The target was ferrous iron transport protein A.

Target sequence: MKVGENVSDGFVMELCGNRAAWQIELDGVESIDLEVVGNRIESAGYEVGIRNRLCWTFTGPCDLTLYPSGKLLVKTEDKDLAAEVAKKHVTEWAC

Starting nanobody, numbered sequentially along the chain: EVQLVESGGGVVQPGGSLRLSCVASRIARSGPWAAWYRQTPGNQRDWLATILSNGNEFYADSVKGRFTVSRDNAKNTVYLQMNSLRPEDTALYYCRDYKNDYWGQGTLVTVSS

Structure prediction before any mutation:
């Protein structure tokens, strides 16, 4: 589904700390399967670092941390990049 | 250790097109991602586009529909096709990939009537 069409964003995004990271919270999602969602992110081209029941971490165009709630921490100074990663998370990774 | 060299910049009129190239200086295979940025004087570098190994493409709103990122793995080259160029696209353009630690010199694009 294309950006610019009337689709729900499905997330809330807020700056975490000093503008070095964005916290992405998914609307209406209480939990996700870390292994399923984490494998999708890895298949998208991210390299997995830490992999345990508390979180998965990823290295890529920006570093990511994925939590069991579906929350995603996106480490970038660029809000537009974080927003596009969040959209992928909602539409392709967490669903 | 990977050094990236940007090229393809130049002077074009508004509405014109350019294709930028980003070539890895080592014989390493293409990695899981590559990205393009641009910078105007006195400002931070702005992210423009990313391509992931699965073919996913991400674009900043300001360039969506006008710019296309692509890659040719056989040539270890990443491209940025820029169409419908506007004066505000005037900037130094830079690329990154998963192994580069440093910004290069960039390639200058000037869009001027």
């Amino acid at each position: 589904m294309k950006v610019g069409e009337n689709v729900s964003d499905g997330f809330v995004m807020e700056l975490c700390g000093n503008r070095a990271a964005w916290q992405i919270e998914l609307d209406g999602v209480e939990s996700i399967d870390l292994e399923v969602v984490g494998n999708r992110i890895e298949s998208a081209g991210y390299e997995v670092g830490i992999r345990n029941r508390l979180c998965w971490t990823f290295t890529g165009p920006c570093d990511l941390t994925l939590y069991p709630s579906g929350k995603l921490l996106v480490k970038t100074e660029d809000k537009d990049l974080a927003a596009e990663v969040a959209k992928k998370h909602v539409t392709e990774w967490a669903c | 250790e990977v050094q990236l060299v940007e090229s393809g910049g130049g002077v074009v009129q508004p509405g014109g097109s350019l294709r930028l190239s980003c070539v890895a200086s080592r014989i390493a295979r293409s990695g899981p991602w590559a990205a393009w940025y641009r910078q105007t004087p006195g400002n931070q570098r702005d992210w423009l586009a990313t391509i992931l190994s699965n073919g996913n493409e991400f674009y900043a709103d300001s360039v969506k529909g006008r710019f296309t990122v692509s890659r040719d793995n056989a040539k270890n080259t990443v491209y940025l096709q820029m169409n419908s160029l506007r004066p505000e696209d005037t900037a130094l353009y830079y690329c990154r990939d998963y192994k580069n630690d440093y910004w290069g010199q960039g390639t200058l694009v000037t869009v001027s009537s």

Every structure and every conclusion about binding here came from computation, not measurement.

## Position 53

The first variant, with isoleucine in place of Ser53 in the nanobody's CDR2, was predicted to strengthen binding. Both side chains only grazed the target's Ser43, Ala44 and Gly45, so the contacts offered no clear explanation. Ile53 was kept, and this design became the incumbent, the best so far.

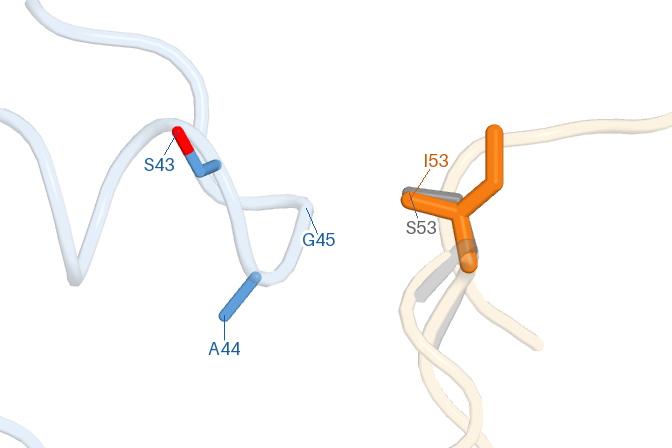
Isoleucine in place of Ser53 beside target Ser43, Ala44 and Gly45, with the old side chain gray, the new one orange and target residues blue. Dashes in these pictures mark polar contacts in a single prediction; the text follows the consensus of the predictions, so the two can differ.

## Position 59

Lysine in place of Tyr59 in CDR2 gave a much better predicted binder, which became the incumbent. Like the tyrosine, the lysine scarcely reached the target's Glu84, but the whole pose shifted. The nanobody's Trp33 gained a hydrogen bond to the backbone of target Gly45 and settled against target Glu47 and Thr59. Its Pro32 and Leu52 lost their packing on target Gly45 and Ala44, respectively, and its Trp47 lost a backbone hydrogen bond to target Asp78. The gain probably reflected the new pose more than any contact of the lysine.

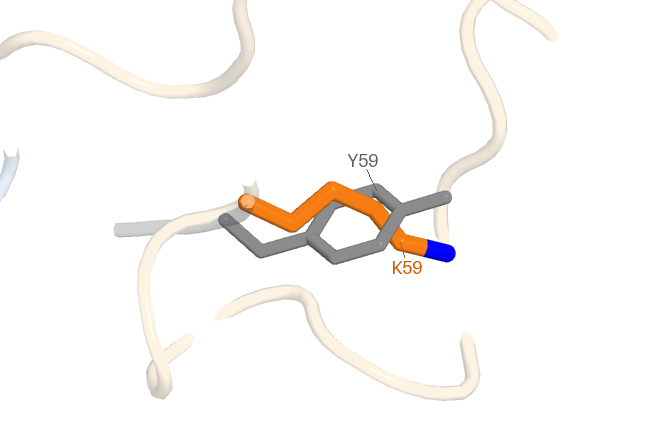
Lysine in place of Tyr59, with no target residue close enough to draw.

## Positions 34 and 57

Methionine in place of Ala34 in CDR1, together with threonine in place of Glu57 in CDR2, was predicted to strengthen binding. Position 34 had no steady target contact either way, and position 57 still only brushed the target's Lys88. The contacts did not account for the gain, and neither mutation could be credited alone. Both joined the incumbent.

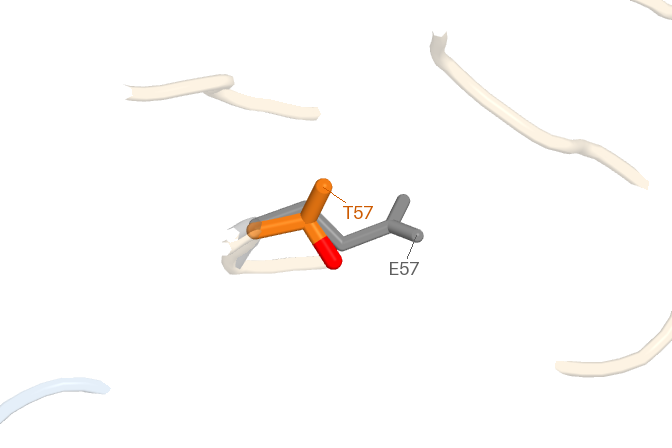
Threonine in place of Glu57, with no target residue near enough to show.

## Position 33

Threonine in place of Trp33 in CDR1 was predicted to weaken binding greatly. The tryptophan had hydrogen-bonded to the target's Gly45 backbone and covered its Glu47, Thr59, Gly60 and Pro61, whereas threonine reached only Pro61. The salt bridge from the nanobody's Lys99 to target Glu47 also disappeared. A small side chain apparently could not replace a broad ring with its own hydrogen-bond donor, and Trp33 stayed.

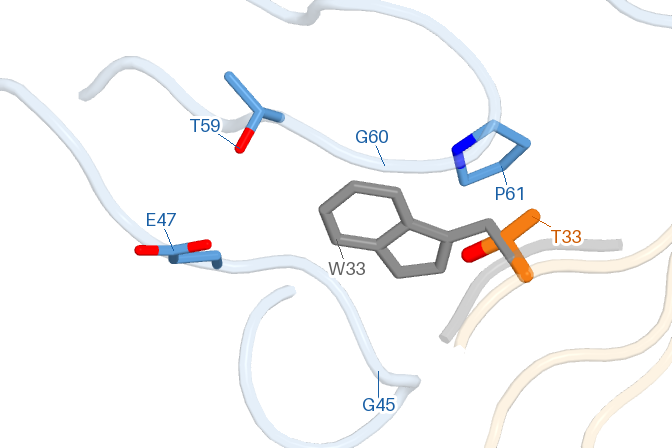
Threonine in place of Trp33, with target Gly45, Glu47, Thr59, Gly60 and Pro61.

## Positions 52 and 58

Two CDR2 mutations, isoleucine in place of Leu52 and aspartate in place of Phe58, made a far poorer predicted binder. The phenylalanine had lain against the target's Leu81, Glu84, Val85, Lys88 and Trp93; aspartate instead formed a salt bridge with its Lys87. Position 52 moved from target Gly45 and Tyr46 to Ala44 and Lys88, and the pose shifted, breaking the nanobody's Trp33 away from several partners. Putting a charge on a largely nonpolar patch was a plausible cause, though the two mutations were not separated. Neither was kept.

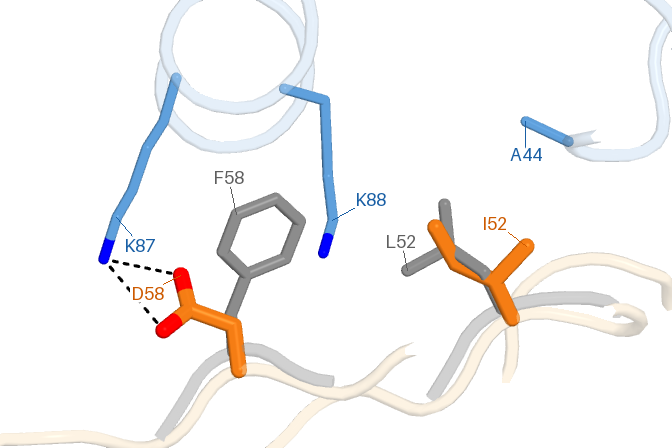
Aspartate in place of Phe58 and isoleucine in place of Leu52 near target Ala44, Lys87 and Lys88, with the old binder laid onto the new pose.

## Position 59 again

Tyrosine in place of Lys59, a return to the starting residue, left predicted binding about the same. Either residue had only glancing contact with the target's Glu84. The incumbent kept its lysine, but despite the earlier large gain, the lysine seemed dispensable once Met34 and Thr57 were present.

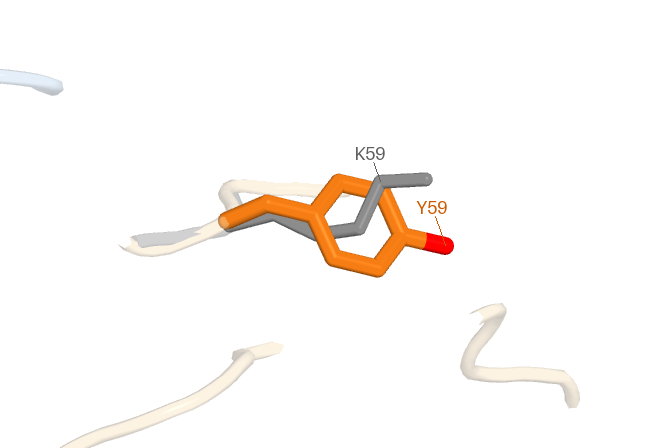
Tyrosine in place of Lys59, with no target residue within drawing range.

## Position 98

With aspartate in place of Tyr98 in CDR3, the nanobody was a much poorer predicted binder. Tyrosine had rested on the target's Pro61, while aspartate found no steady partner. The nanobody's Trp33 also traded its hydrogen bond to target Gly45 for one to Gly60, and left target Glu47 and Thr59. A short, charged side chain presumably suited the nonpolar proline ring badly, and the mutation was dropped.

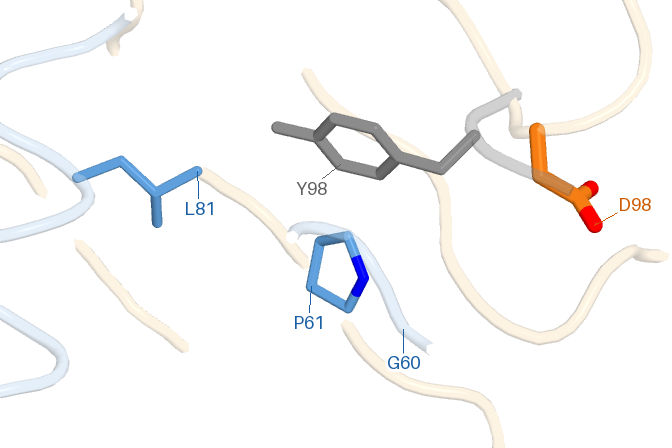
Aspartate in place of Tyr98, with target Gly60, Pro61 and Leu81.

## Position 58

Leucine in place of Phe58 made little difference to predicted binding. It still packed against the target's Glu84 and Lys88 but fell short of Leu81, Val85 and Trp93. Meanwhile the nanobody's Leu52 picked up target Pro61, as it did in many variants regardless of outcome. A smaller hydrophobic side chain seemed sufficient at position 58, though the incumbent retained phenylalanine.

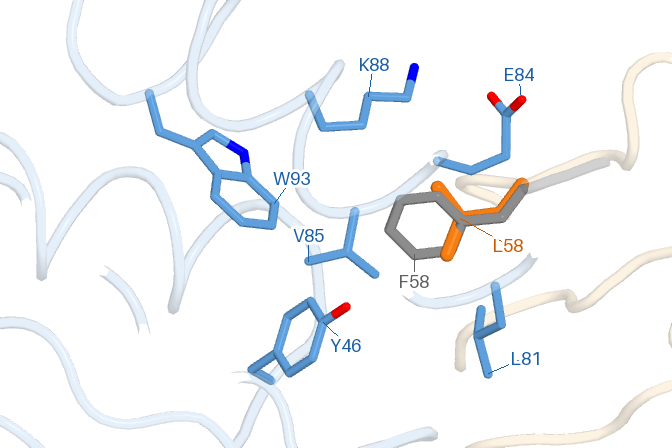
Leucine in place of Phe58, with target Tyr46, Leu81, Glu84, Val85, Lys88 and Trp93.

## Positions 54 and 98

Serine in place of Asn54 in CDR2, combined with leucine in place of Tyr98, was predicted to weaken binding. Asparagine had hydrogen-bonded to the target backbone at both Ser43 and Ala44, and serine kept only the Ala44 bond. Leucine still touched target Pro61, but the nanobody's Asn56 and Tyr37 lost their hydrogen bonds to target Ala44 and Asp78, respectively. The thinner polar network may have been the cost, although either mutation could have been responsible. Both were discarded.

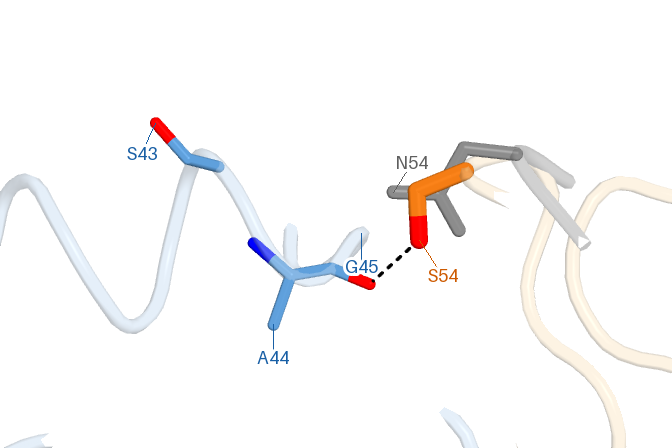
Serine in place of Asn54, with target Ser43, Ala44 and Gly45.

## Positions 33 and 54

A variant carrying serine in place of Trp33 and histidine in place of Asn54 was a poorer predicted binder. Serine, like threonine before it, held only the target's Pro61, and histidine lost both of the asparagine's hydrogen bonds to the target backbone. The bridge from the nanobody's Lys99 to target Glu47 went too. The contacts did not explain why this penalty was milder than that of threonine alone. The incumbent stood.

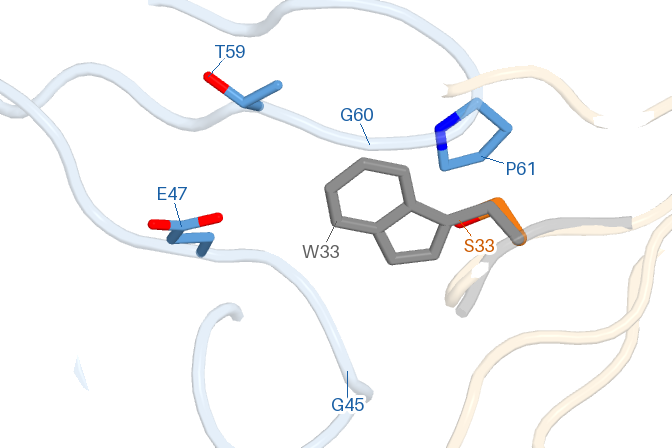
Serine in place of Trp33, with target Gly45, Glu47, Thr59, Gly60 and Pro61.

## Position 57

Predicted binding was essentially unchanged with serine in place of Thr57. Both small hydroxyl-bearing residues sat at the fringe of the target's Lys88, so the threonine's extra methyl group probably contributed little. Thr57 remained.

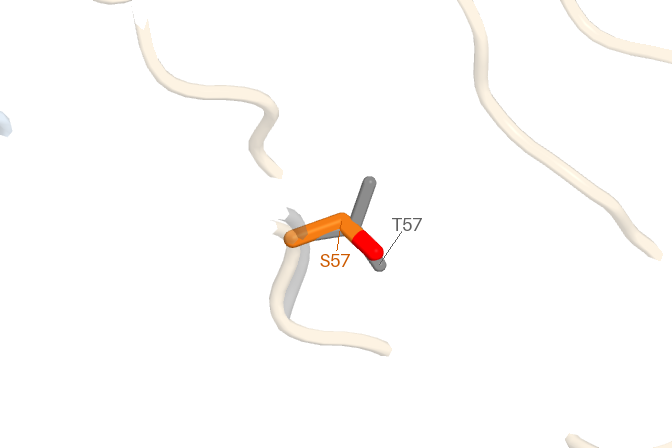
Serine in place of Thr57, with no target residue close enough to appear.

## Position 58 again

Tyrosine in place of Phe58 gave a comparable predicted binder. The ring still lay on the target's Leu81, Glu84, Val85 and Lys88, losing Trp93 but gaining a hydrogen bond to its Tyr46. An added hydroxyl was apparently tolerated as long as the nonpolar body remained. The incumbent was unchanged.

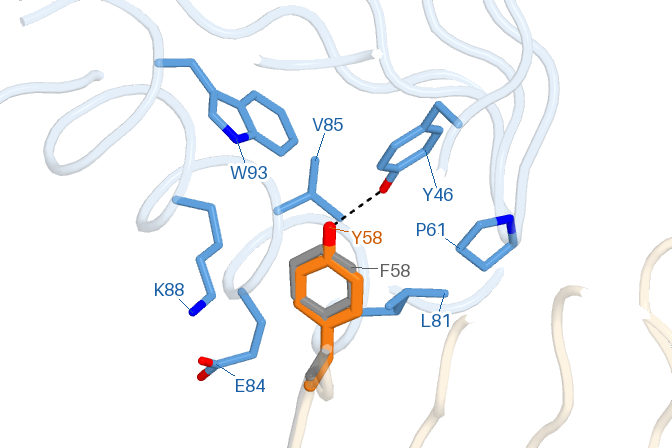
Tyrosine in place of Phe58, with target Tyr46, Pro61, Leu81, Glu84, Val85, Lys88 and Trp93.

## Positions 56 and 59

Arginine in place of Asn56 in CDR2, along with tyrosine in place of Lys59, was predicted to weaken binding sharply. The asparagine's hydrogen bond to the target's Ala44 backbone gave way to simple packing, and the nanobody's Phe58 lost target Leu81. Because the tyrosine had been neutral alone, arginine was the likely cause, perhaps being too long to make the same bond. Neither mutation was carried forward.

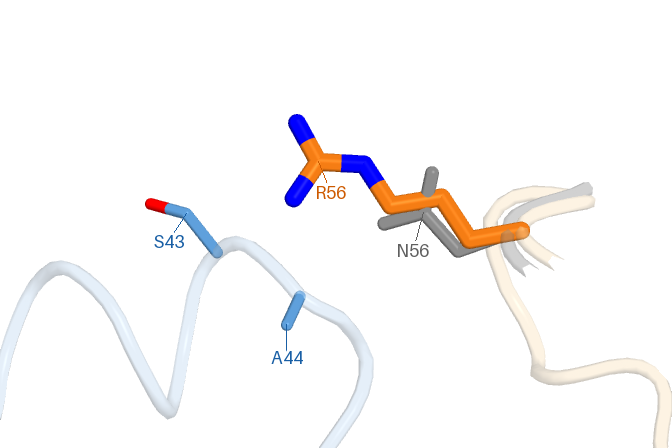
Arginine in place of Asn56, with target Ser43 and Ala44.

## Positions 58 and 98

Pairing leucine in place of Phe58 with methionine in place of Tyr98 left predicted binding roughly level. Leucine lay against the target's Pro61, Glu84 and Lys88, and methionine preserved the tyrosine's contact with Pro61. This suggested that neither position strictly needed an aromatic ring, although the variant did not displace the incumbent.

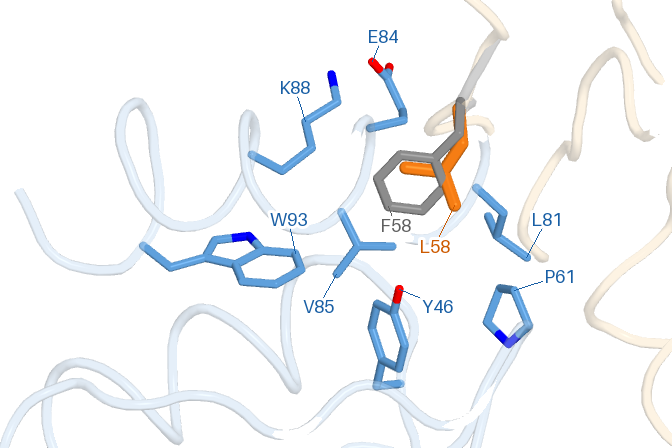
Leucine in place of Phe58, with target Tyr46, Pro61, Leu81, Glu84, Val85, Lys88 and Trp93.

## Positions 59 and 98

Asparagine in place of both Lys59 and Tyr98 produced a far poorer predicted binder. Position 59 stayed marginal to the target's Glu84, while position 98 lost target Pro61, and the nanobody's Trp33 lost its hold on target Gly45, Glu47 and Thr59. The resemblance to the aspartate variant pointed toward the short polar residue at position 98, without isolating it. Both mutations were set aside.

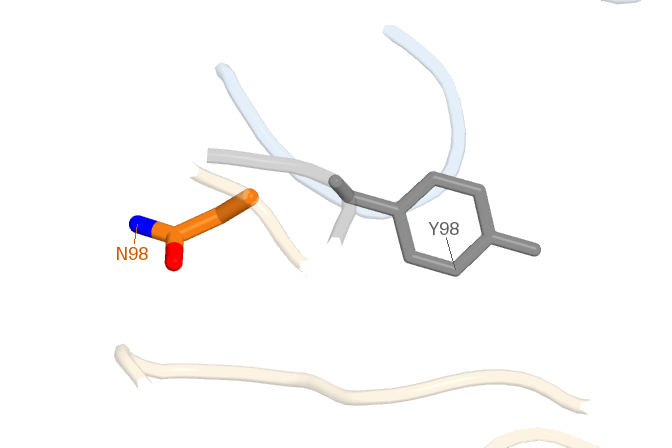
Asparagine in place of Tyr98, with the old binder laid onto the new pose and no target residue close enough to draw.

## Position 98 again

Proline in place of Tyr98 was predicted to weaken binding. It maintained contact with the target's Pro61, but the neighboring nanobody residue, Lys99, lost its salt bridge to target Glu47. Proline's rigid backbone may have constrained CDR3 unfavorably, and Tyr98 stayed.

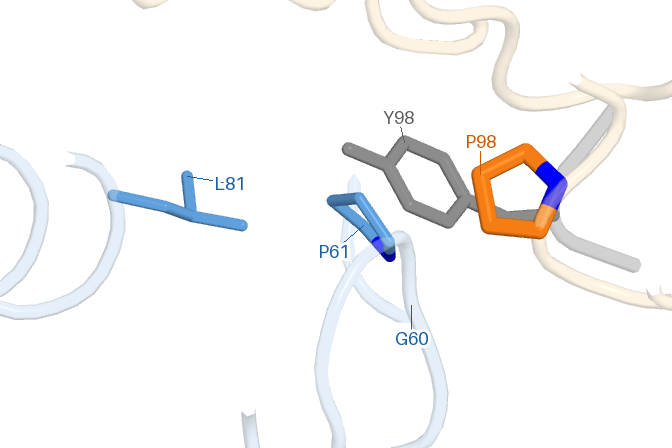
Proline in place of Tyr98, with target Gly60, Pro61 and Leu81.

## What the predictions favored

The best design carried Met34, Ile53, Thr57 and Lys59. It was a far better predicted binder than the start and had a confidently modelled interface, although none of these four residues made substantial target contact.

Final sequence: EVQLVESGGGVVQPGGSLRLSCVASRIARSGPWMAWYRQTPGNQRDWLATILINGNTFKADSVKGRFTVSRDNAKNTVYLQMNSLRPEDTALYYCRDYKNDYWGQGTLVTVSS

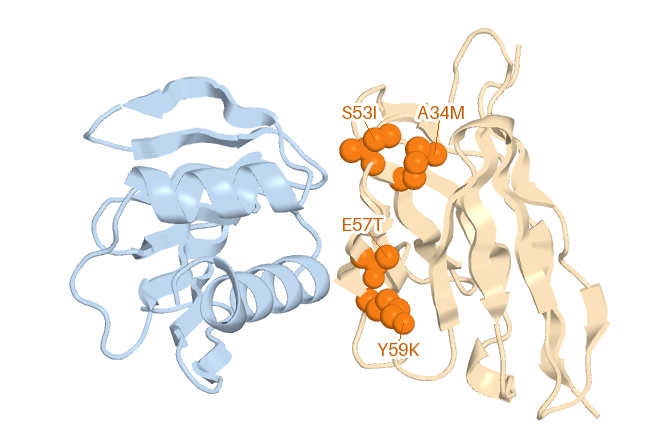
The final complex, with the target pale blue, the nanobody pale orange and the side chains that differ from the start as orange spheres.

The predictions favored tryptophan at nanobody position 33, spanning the target's Gly45, Glu47 and Thr59 to Pro61, and asparagines at 54 and 56, hydrogen-bonding to the target backbone at Ser43 and Ala44. Position 58 suited phenylalanine, tyrosine or leucine against the target helix bearing Glu84 and Lys88. Position 98 suited tyrosine, or apparently methionine, on target Pro61. The nanobody's Tyr37 and Trp47 beside target Asp78, and its salt bridges from Asp61, Lys64 and Lys99 to target Lys87, Glu84 and Glu47, respectively, supported the modelled interface but were never varied.

The predictions argued against small side chains at 33 and short polar residues or proline at 98. With less certainty, since they were tried only in pairs, they also disfavored arginine at 56, aspartate at 58 and replacing Asn54.